Side-chain swaps in a minibinder against dephospho-CoA kinase

The target was dephospho-CoA kinase from Pirellulaceae.

Target sequence: MKTIGILGGIASGKSAATEALRTLGAVVFDADKAGHRVLEMPEVKEEIRARFSSAVFDDQGNVLRPKIAELVFGDSDQHRQALADLEKISHPRIGQQLEAALHAAEVAGAPAFVVDAPVMIKVGWIRHCDYVLYVDASREKRLERALARNWTKNEFDIREAAQEKLEVKRKLADIEIPNDDDLSQLQAAIRSFWDRYIAPPPGPRGNPR

Starting binder sequence: MILEVSVKGRTIEVELESEEEVILEIEDEKDKVLKRERSKNIKLTFPVEPKFVFVTVYRPDGKKVKEVILAFKQ

Predicted starting complex, target first:
């Protein structure tokens, strides 16, 4: 089984690339669901309560995610430290869920396993990928796509500035796949990657790693 | 190293800047070499016929450094 990491800028088409890989038979790790499951774990709740108090819990003992967000997202040193403390609690457990999902996919005989790059960087998993793909789209195209989703230019600029630099993401990637054109060309490039490196036809090709 | 690959219709433009000499190879899906250059600085513009093109950069010792996968309309 091959492990694939996916990187790209805001609105670059990472989700479309991930979906194309899933359609070809890859198992996709759902980082958002993993994050939610981690917050349901009793030992995680205890650590969150110890750090953030009972104020971030409802009367059923569940974490109030909006309350956590108020404490960890902001421009102060206190917000940054709160985010770091939350990540210290959550990231080891997200990494365990990633490892468990990878193992399950391997036992099931999946040809590939796909991981979103933000999760991989945060849990130190990127070095274990067989291939790291960068979905490349120009800033102009990414802005156009964001505006079509009812974002303002200011919202796009703020969120782009808050992420890792695209230069850093590109340096981590082994393979770049342009996505300044139609969805069909992205899908075709993903299929070509798949046929070359994941499920090759008869006749060997070189492996980039 | 900085590698920029852009596409206009069926024409590709490749620009590479590197601190060390590298080998840039451009191949089709059948491993046919369309272009090969060895330099620190590469600038190419040319039309392509294949549906798929692979732009690969190697170190002089043969290690792959980066690849760009291009798909074209028929």
């Amino acid at each position: 089984m091959k492990t694939i990491g996916i990187l790209g800028g805001i609105a670059s088409g990472k989700s479309a690339a991930t979906e194309a890989l899933r359609t070809l038979g890859a198992v996709v790790f759902d980082a958002d669901k993993a994050g939610h499951r981690v917050l349901e774990m009793p030992e995680v709740k205890e650590e969150i309560r110890a750090r953030f108090s009972s104020a971030v819990f409802d009367d059923q003992g569940n974490v109030l995610r909006p309350k956590i967000a108020e404490l960890v997202f902001g421009d102060s040193d206190q917000h940054r430290q709160a985010l770091a403390d939350l990540e210290k609690i959550s990231h080891p457990r997200i990494g365990q869920q990633l490892e468990a999902a990878l193992h399950a996919a391997e036992v099931a005989g999946a040809p590939a396993f796909v991981v979103d790059a933000p999760v991989m960087i945060k849990v130190g998993w990127i070095r274990h990928c067989d291939y790291v793909l960068y979905v490349d789209a120009s800033r102009e195209k990414r802005l156009e796509r964001a505006l079509a989703r009812n974002w303002t230019k200011n919202e796009f600029d703020i969120r782009e500035a808050a992420q890792e630099k695209l230069e850093v993401k590109r340096k981590l990637a082994d393979i770049e796949i342009p996505n300044d054109d139609d969805l069909s060309q992205l899908q075709a490039a993903i299929r070509s990657f798949w046929d070359r490196y994941i499920a090759p036809p008869p006749g060997p090709r070189g492996n980039p790693r | 190293m900085i590698l920029e690959v852009s596409v206009k219709g069926r024409t590709i433009e490749v620009e590479l800047e590197s601190e060390e000499e590298v080998i840039l190879e451009i191949e089709d899906e059948k491993d046919k070499v369309l272009k090969r250059e060895r330099s620190k600085n590469i600038k190419l513009t040319f039309p392509v016929e294949p549906k798929f093109v692979f732009v690969t950069v190697y170190r002089p010792d043969g290690k792959k450094v980066k690849e760009v996968i291009l798909a074209f309309k028929q």

No experiment stands behind the structures or binding outcomes described here; all are computed predictions.

Looked at V53I, K64R and K73P on the starting design. Predicted call: about the same binding. Binder position 53 made no steady contact as either valine or isoleucine. The binder's Lys64, in a loop, had sat near the like-charged target Arg196, whereas arginine lay against target Tyr197. Proline at loop position 73 gave up the lysine's salt bridges to target Asp181 and Asp182 and only grazed target Gln185. The swaps may have offset one another, or each may have mattered little. The starting design remained the current lead.

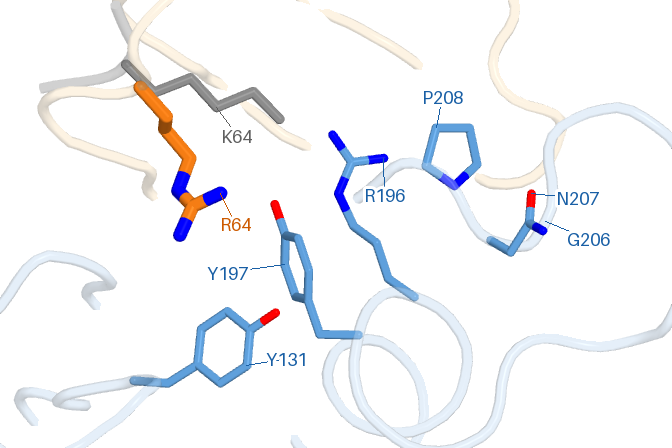
K64R near target Arg196 and Tyr197, with the old side chain in gray, the new one in orange and target residues in blue. Dashes in these pictures mark polar contacts in a single prediction; the discussion ignores those that don't recur across predictions.

The next variant carried E4S, K64E and E67D. They were predicted to hurt binding badly. The binder's Glu4 had formed a salt bridge with target Arg170. Its Glu67 had paired backbone to backbone with target Asp174 and Glu176, while also hydrogen bonding to and resting against target Tyr197. The variant could not be placed reliably on the target, so there were no new contacts to read. Removing one acid and shortening another may have outweighed any relief from reversing the charge at position 64, near target Arg196.

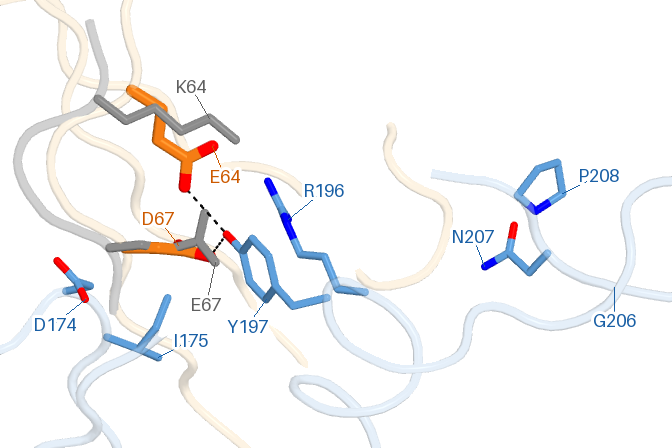
E67D and K64E with target Asp174, Ile175, Arg196 and Tyr197.

Following I69Q, L70Q and F72L, predicted binding was greatly reduced. On the binder's last strand, Ile69 had nestled against target Ile175, Ala189 and Phe193, and Leu70 against target Pro178. The binder's Phe72 had only brushed target Gln185. Again no trustworthy arrangement of the complex emerged. Polar glutamines probably suited this hydrophobic surface poorly, since burying an amide without hydrogen-bond partners is costly, but the swaps were not tested separately.

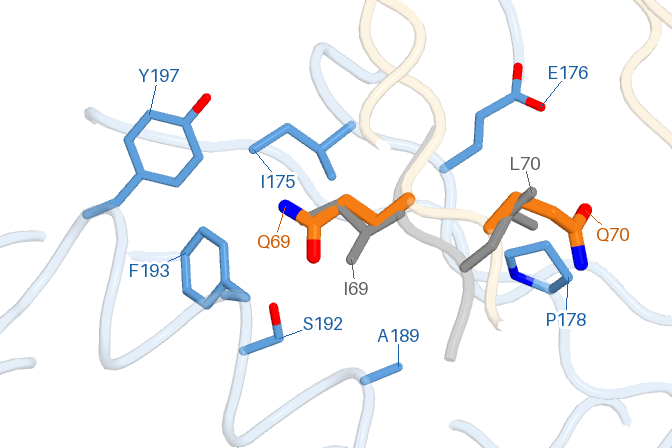
I69Q and L70Q with target Ile175, Pro178, Ala189 and Phe193.

The binder bearing E27Q was predicted to engage the target more tightly than the current lead did. Glu27, on the binder's third strand, had formed a salt bridge with target Arg196, which the neutral glutamine hardly touched. Losing a salt bridge does not by itself explain a gain. One possibility is that the binder's Asp31, already paired with that arginine, made another acid nearby unnecessary. This variant became the current lead.

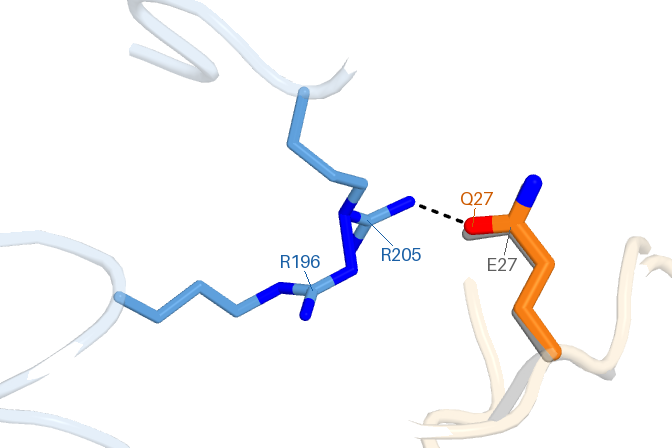
E27Q with target Arg196 and Arg205.

Looked at S39G, F52V and K64M next. Predicted call: greatly enhanced binding. Binder position 39 had no steady target contact before or after. On the sixth strand, Val52 sat against the same target helix residues as phenylalanine had, Ala188 and Ser192, with much less bulk. The binder's Lys64, which in the current lead hydrogen bonded to target Tyr197, gave way to a methionine lying against the hydrophobic target Ile175.

Elsewhere, target Ser192 gained a hydrogen bond from binder Glu29 and contact with binder Phe54, and target Arg196 gained a salt bridge from binder Glu67. Binder Lys66 let go of target Glu176, and binder Ala71 of target Ala188. The smaller valine may have let the sheet settle better against the helix, though the gain could not be assigned to one swap. All three were carried forward with E27Q as the current lead.

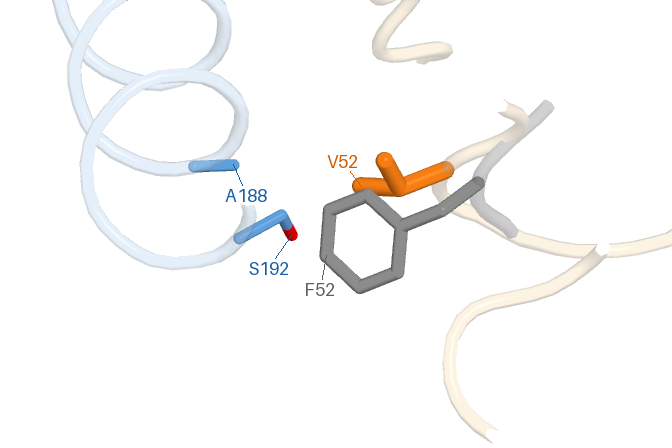
F52V with target Ala188 and Ser192.

Then came Q27E, F54E and K73N. In the prediction, they hurt binding severely. The binder's Gln27, which by now hydrogen bonded to target Arg196, returned to a salt bridge as glutamate. Binder Glu54 bridged to the same arginine and hydrogen bonded to target Ser192, where the phenyl ring had lain across both. Binder Asn73 traded a salt bridge with target Asp182 for a hydrogen bond to target Gln185, and binder Glu29 lost its bond to Ser192. Crowding acids around one arginine may have been a poor substitute for aromatic cover.

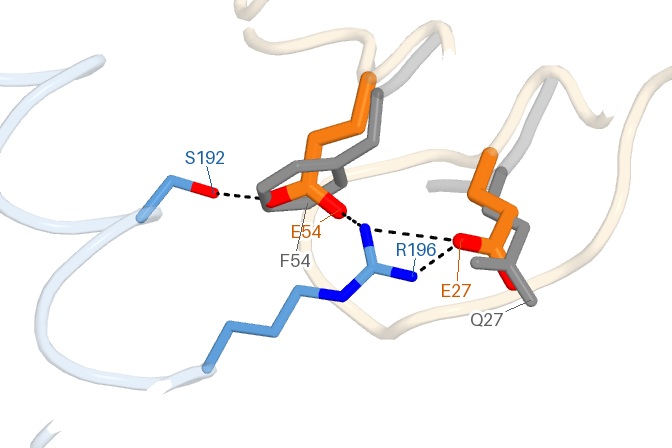
F54E and Q27E with target Ser192 and Arg196.

Following V52T, I69L and K73Q, computed binding was reduced. The binder's Thr52 hydrogen bonded to target Ser192 but lost valine's contact with target Ala188, and binder Glu29 no longer bonded to that serine. Binder Leu69 kept the backbone pairing with target Glu176 and contact with target Ala189 and Phe193, but exchanged target Ile175 for Ser192. Binder Gln73 held target Asp182 by a hydrogen bond in place of a salt bridge. Poorer hydrophobic fit at 52 and 69 was a plausible cause, despite added packing by binder Val68 and Ala71.

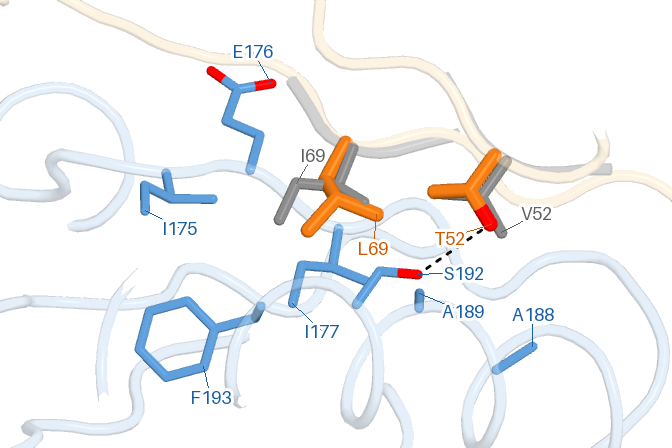
I69L and V52T with target Ile175, Ala188, Ala189, Ser192 and Phe193.

The binder bearing L70V was expected to engage the target about as tightly as the current lead. Leu70 had leaned on target Pro178, and the shorter valine made no lasting contact. That contact seemed dispensable, perhaps because binder Val68 also covered the proline. The swap was not kept.

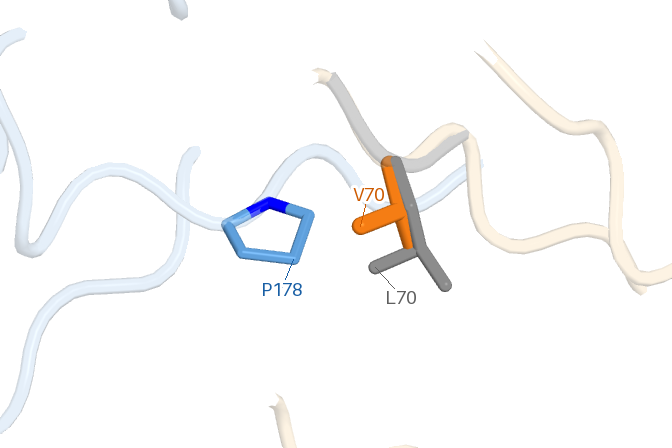
L70V with target Pro178.

Looked at E29P alone. Predicted call: essentially no effect on binding. Proline in this binder loop removed the glutamate's hydrogen bond to target Ser192 and added no contact. The bond apparently contributed little, as is common where water can take a partner's place, so its loss was unlikely to explain the setbacks in other variants. Glu29 stayed.

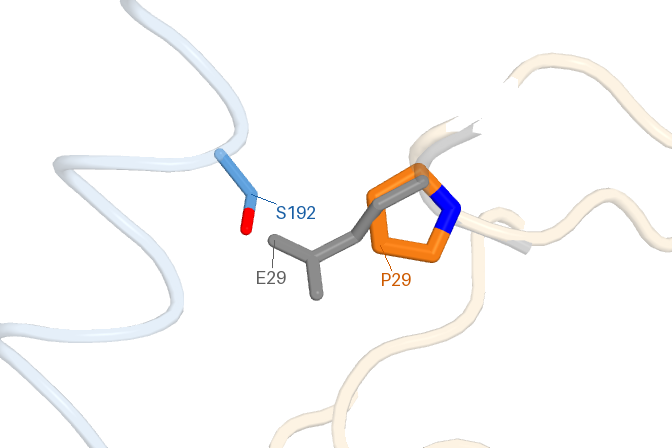
E29P with target Ser192.

Next up were F54K, E67D and I69V. They were predicted to hurt binding greatly. The binder's Lys54 hydrogen bonded to target Ser192 but put a positive charge beside target Arg196. Binder Asp67 kept all the kinds of contact that glutamate had made. Binder Val69 retained its backbone pairing and target Ala189, but no longer reached target Ile175 or Phe193. Charge repulsion and an underfilled hydrophobic patch were the likeliest causes, and new contacts from binder Thr56, Met64 and Lys66 did not compensate.

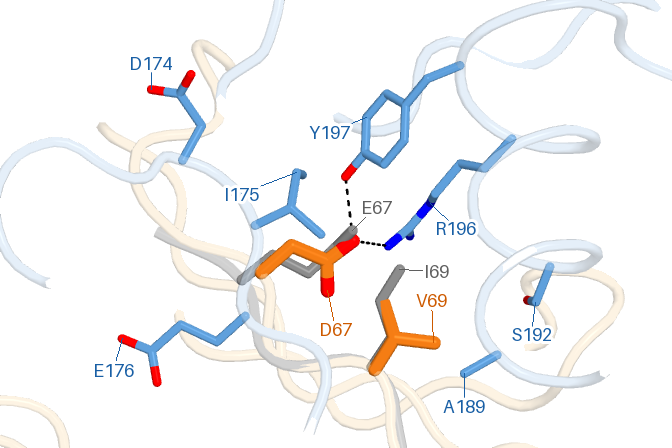
E67D and I69V with target Asp174, Ile175, Glu176, Ala189, Arg196 and Tyr197.

Following D31G, modelled binding was practically unaltered. The binder's loop residue Asp31 had formed a salt bridge with target Arg196, and glycine offered no replacement. The current lead also met that arginine through Gln27, Phe54 and Glu67, which may have made the aspartate redundant. The swap was not carried forward.

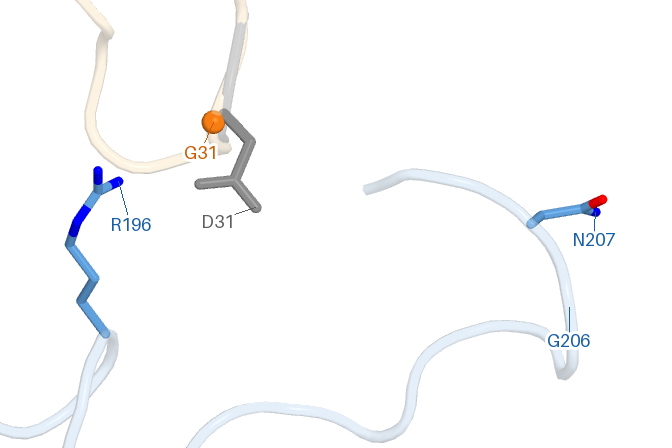
D31G with target Arg196, Gly206 and Asn207.

The binder bearing V52L, G62I and V65N was predicted to engage the target far less tightly than the current lead. Leu52 still touched target Ala188 and Ser192, but binder Glu29 and Phe54 both lost that serine, while binder Lys66 and Val68 picked up target Glu176. Binder position 62 remained without steady contact, and position 65 still only skimmed target Asp174. The longer leucine may have nudged the sheet off the helix, although replacing a loop glycine could also have strained the binder.

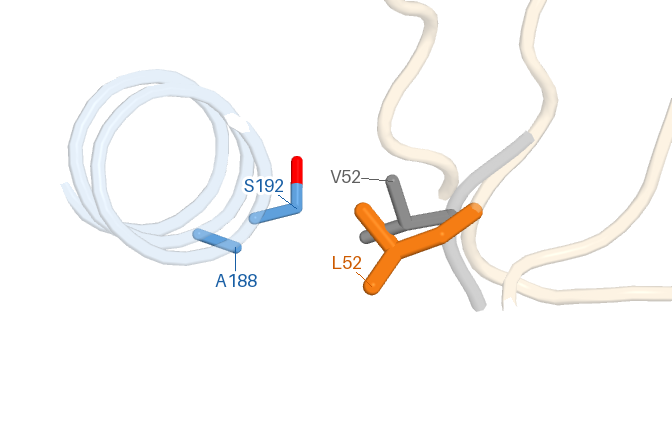
V52L with target Ala188 and Ser192.

Looked at D31Q, V65Y and A71V together. Predicted call: sharply reduced binding. The binder's Ala71 had fitted against target Gln185 and Ala189, its Asp31 had paired with target Arg196, and its Val65 had scarcely met target Asp174. The variant had no dependable placement on the target. Since Asp31 had already seemed dispensable, suspicion fell on the added bulk at 71 or 65, with no way to separate them.

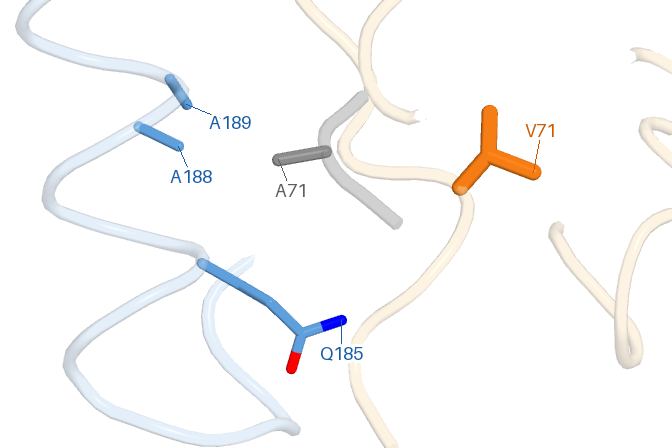
A71V with target Gln185, Ala188 and Ala189, the variant overlaid on the current lead's pose.

Another variant combined D31E, Y58G and G62P. They hurt predicted binding. The binder's Glu31 lost the aspartate's salt bridge and only grazed target Arg196. Gly58 removed tyrosine's marginal contact with the same arginine, and Pro62 stayed off the target. Binder Lys66 and Val68 gained contacts with target Glu176. These changes did not readily explain the decline; glycine in a strand and proline in place of a loop glycine may have unsettled the binder's own fold.

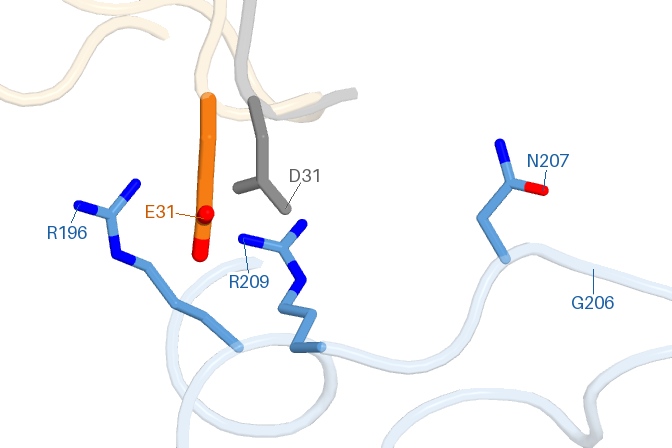
D31E with target Arg196, Gly206, Asn207 and Arg209.

Following V52L on its own, predicted binding was greatly reduced. Leucine touched target Ala188 but no longer target Ser192, which also lost its bond from binder Glu29. On the binder's first strand, Leu3 lost its backbone hydrogen bond and Glu4 its salt bridge to target Arg170. New contacts from binder Met64 to target Tyr197 and binder Lys66 to target Glu176 did not make up for this. One extra carbon and a different branch point apparently shifted how the whole binder sat, so this swap could have sufficed for the earlier decline with G62I and V65N.

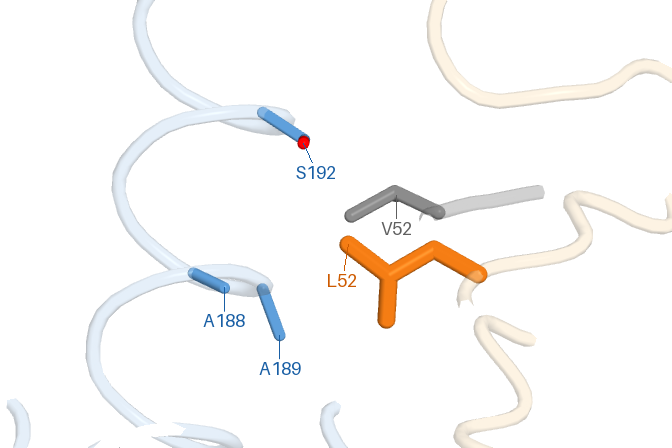
V52L with target Ala188, Ala189 and Ser192.

The binder bearing K73S was computed to hold the target about as tightly as the current lead did. Serine gave up lysine's salt bridge with target Asp182 and most of its contact with target Gln185. As the variant containing K73P had hinted, this loop position seemed to contribute little. Lys73 was retained.

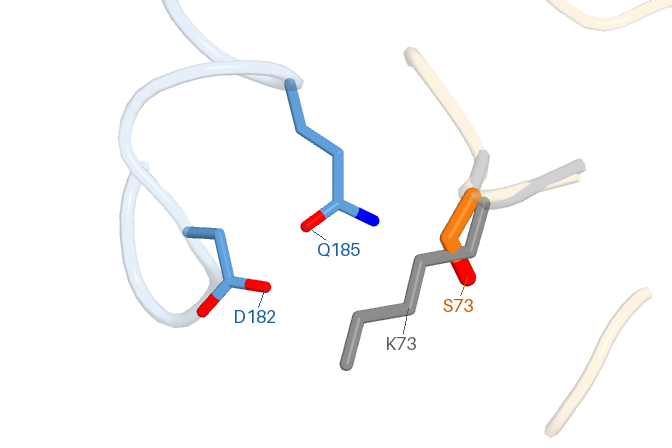
K73S with target Asp182 and Gln185.

The best design overall carried E27Q, S39G, F52V and K64M. It was predicted to bind far better than the starting design, with a confidently modelled interface.

Final binder sequence: MILEVSVKGRTIEVELESEEEVILEIQDEKDKVLKRERGKNIKLTFPVEPKVVFVTVYRPDGKMVKEVILAFKQ

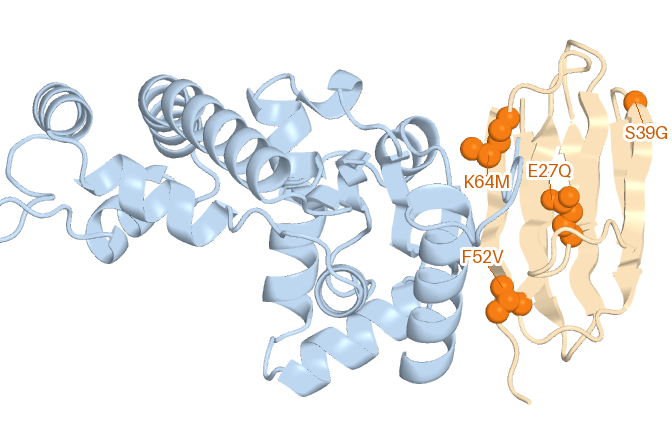
The whole final complex, with the target in pale blue, the binder in pale orange and side chains that differ from the start as orange spheres.

For this target, the predictions favored a binder strand that paired its backbone with target Asp174 and Glu176 through positions 67 and 69. Isoleucine at 69 covered target Ile175, Ala189 and Phe193, glutamate at 67 met target Arg196 and Tyr197, and a small alanine at 71 fitted against the helix. Every variant that altered these three fared worse, though always with other swaps present. Binder position 52, facing target Ala188 and Ser192, did best with compact valine, and leucine there was damaging by itself. Around target Arg196, the preferred design had neutral glutamine at 27 and aromatic phenylalanine at 54. It also set methionine at 64 against target Ile175, and held target Arg170 through Leu3, Glu4 and Lys66.

The predictions argued against polar or shorter residues at binder position 69, either charge at 54, extra acids around target Arg196 and possibly added bulk at 71, largely on the evidence of combined swaps. Binder positions 29, 31, 70 and 73 each gave up a contact at little predicted cost, suggesting that a close fit at the center mattered more than contacts at the edge.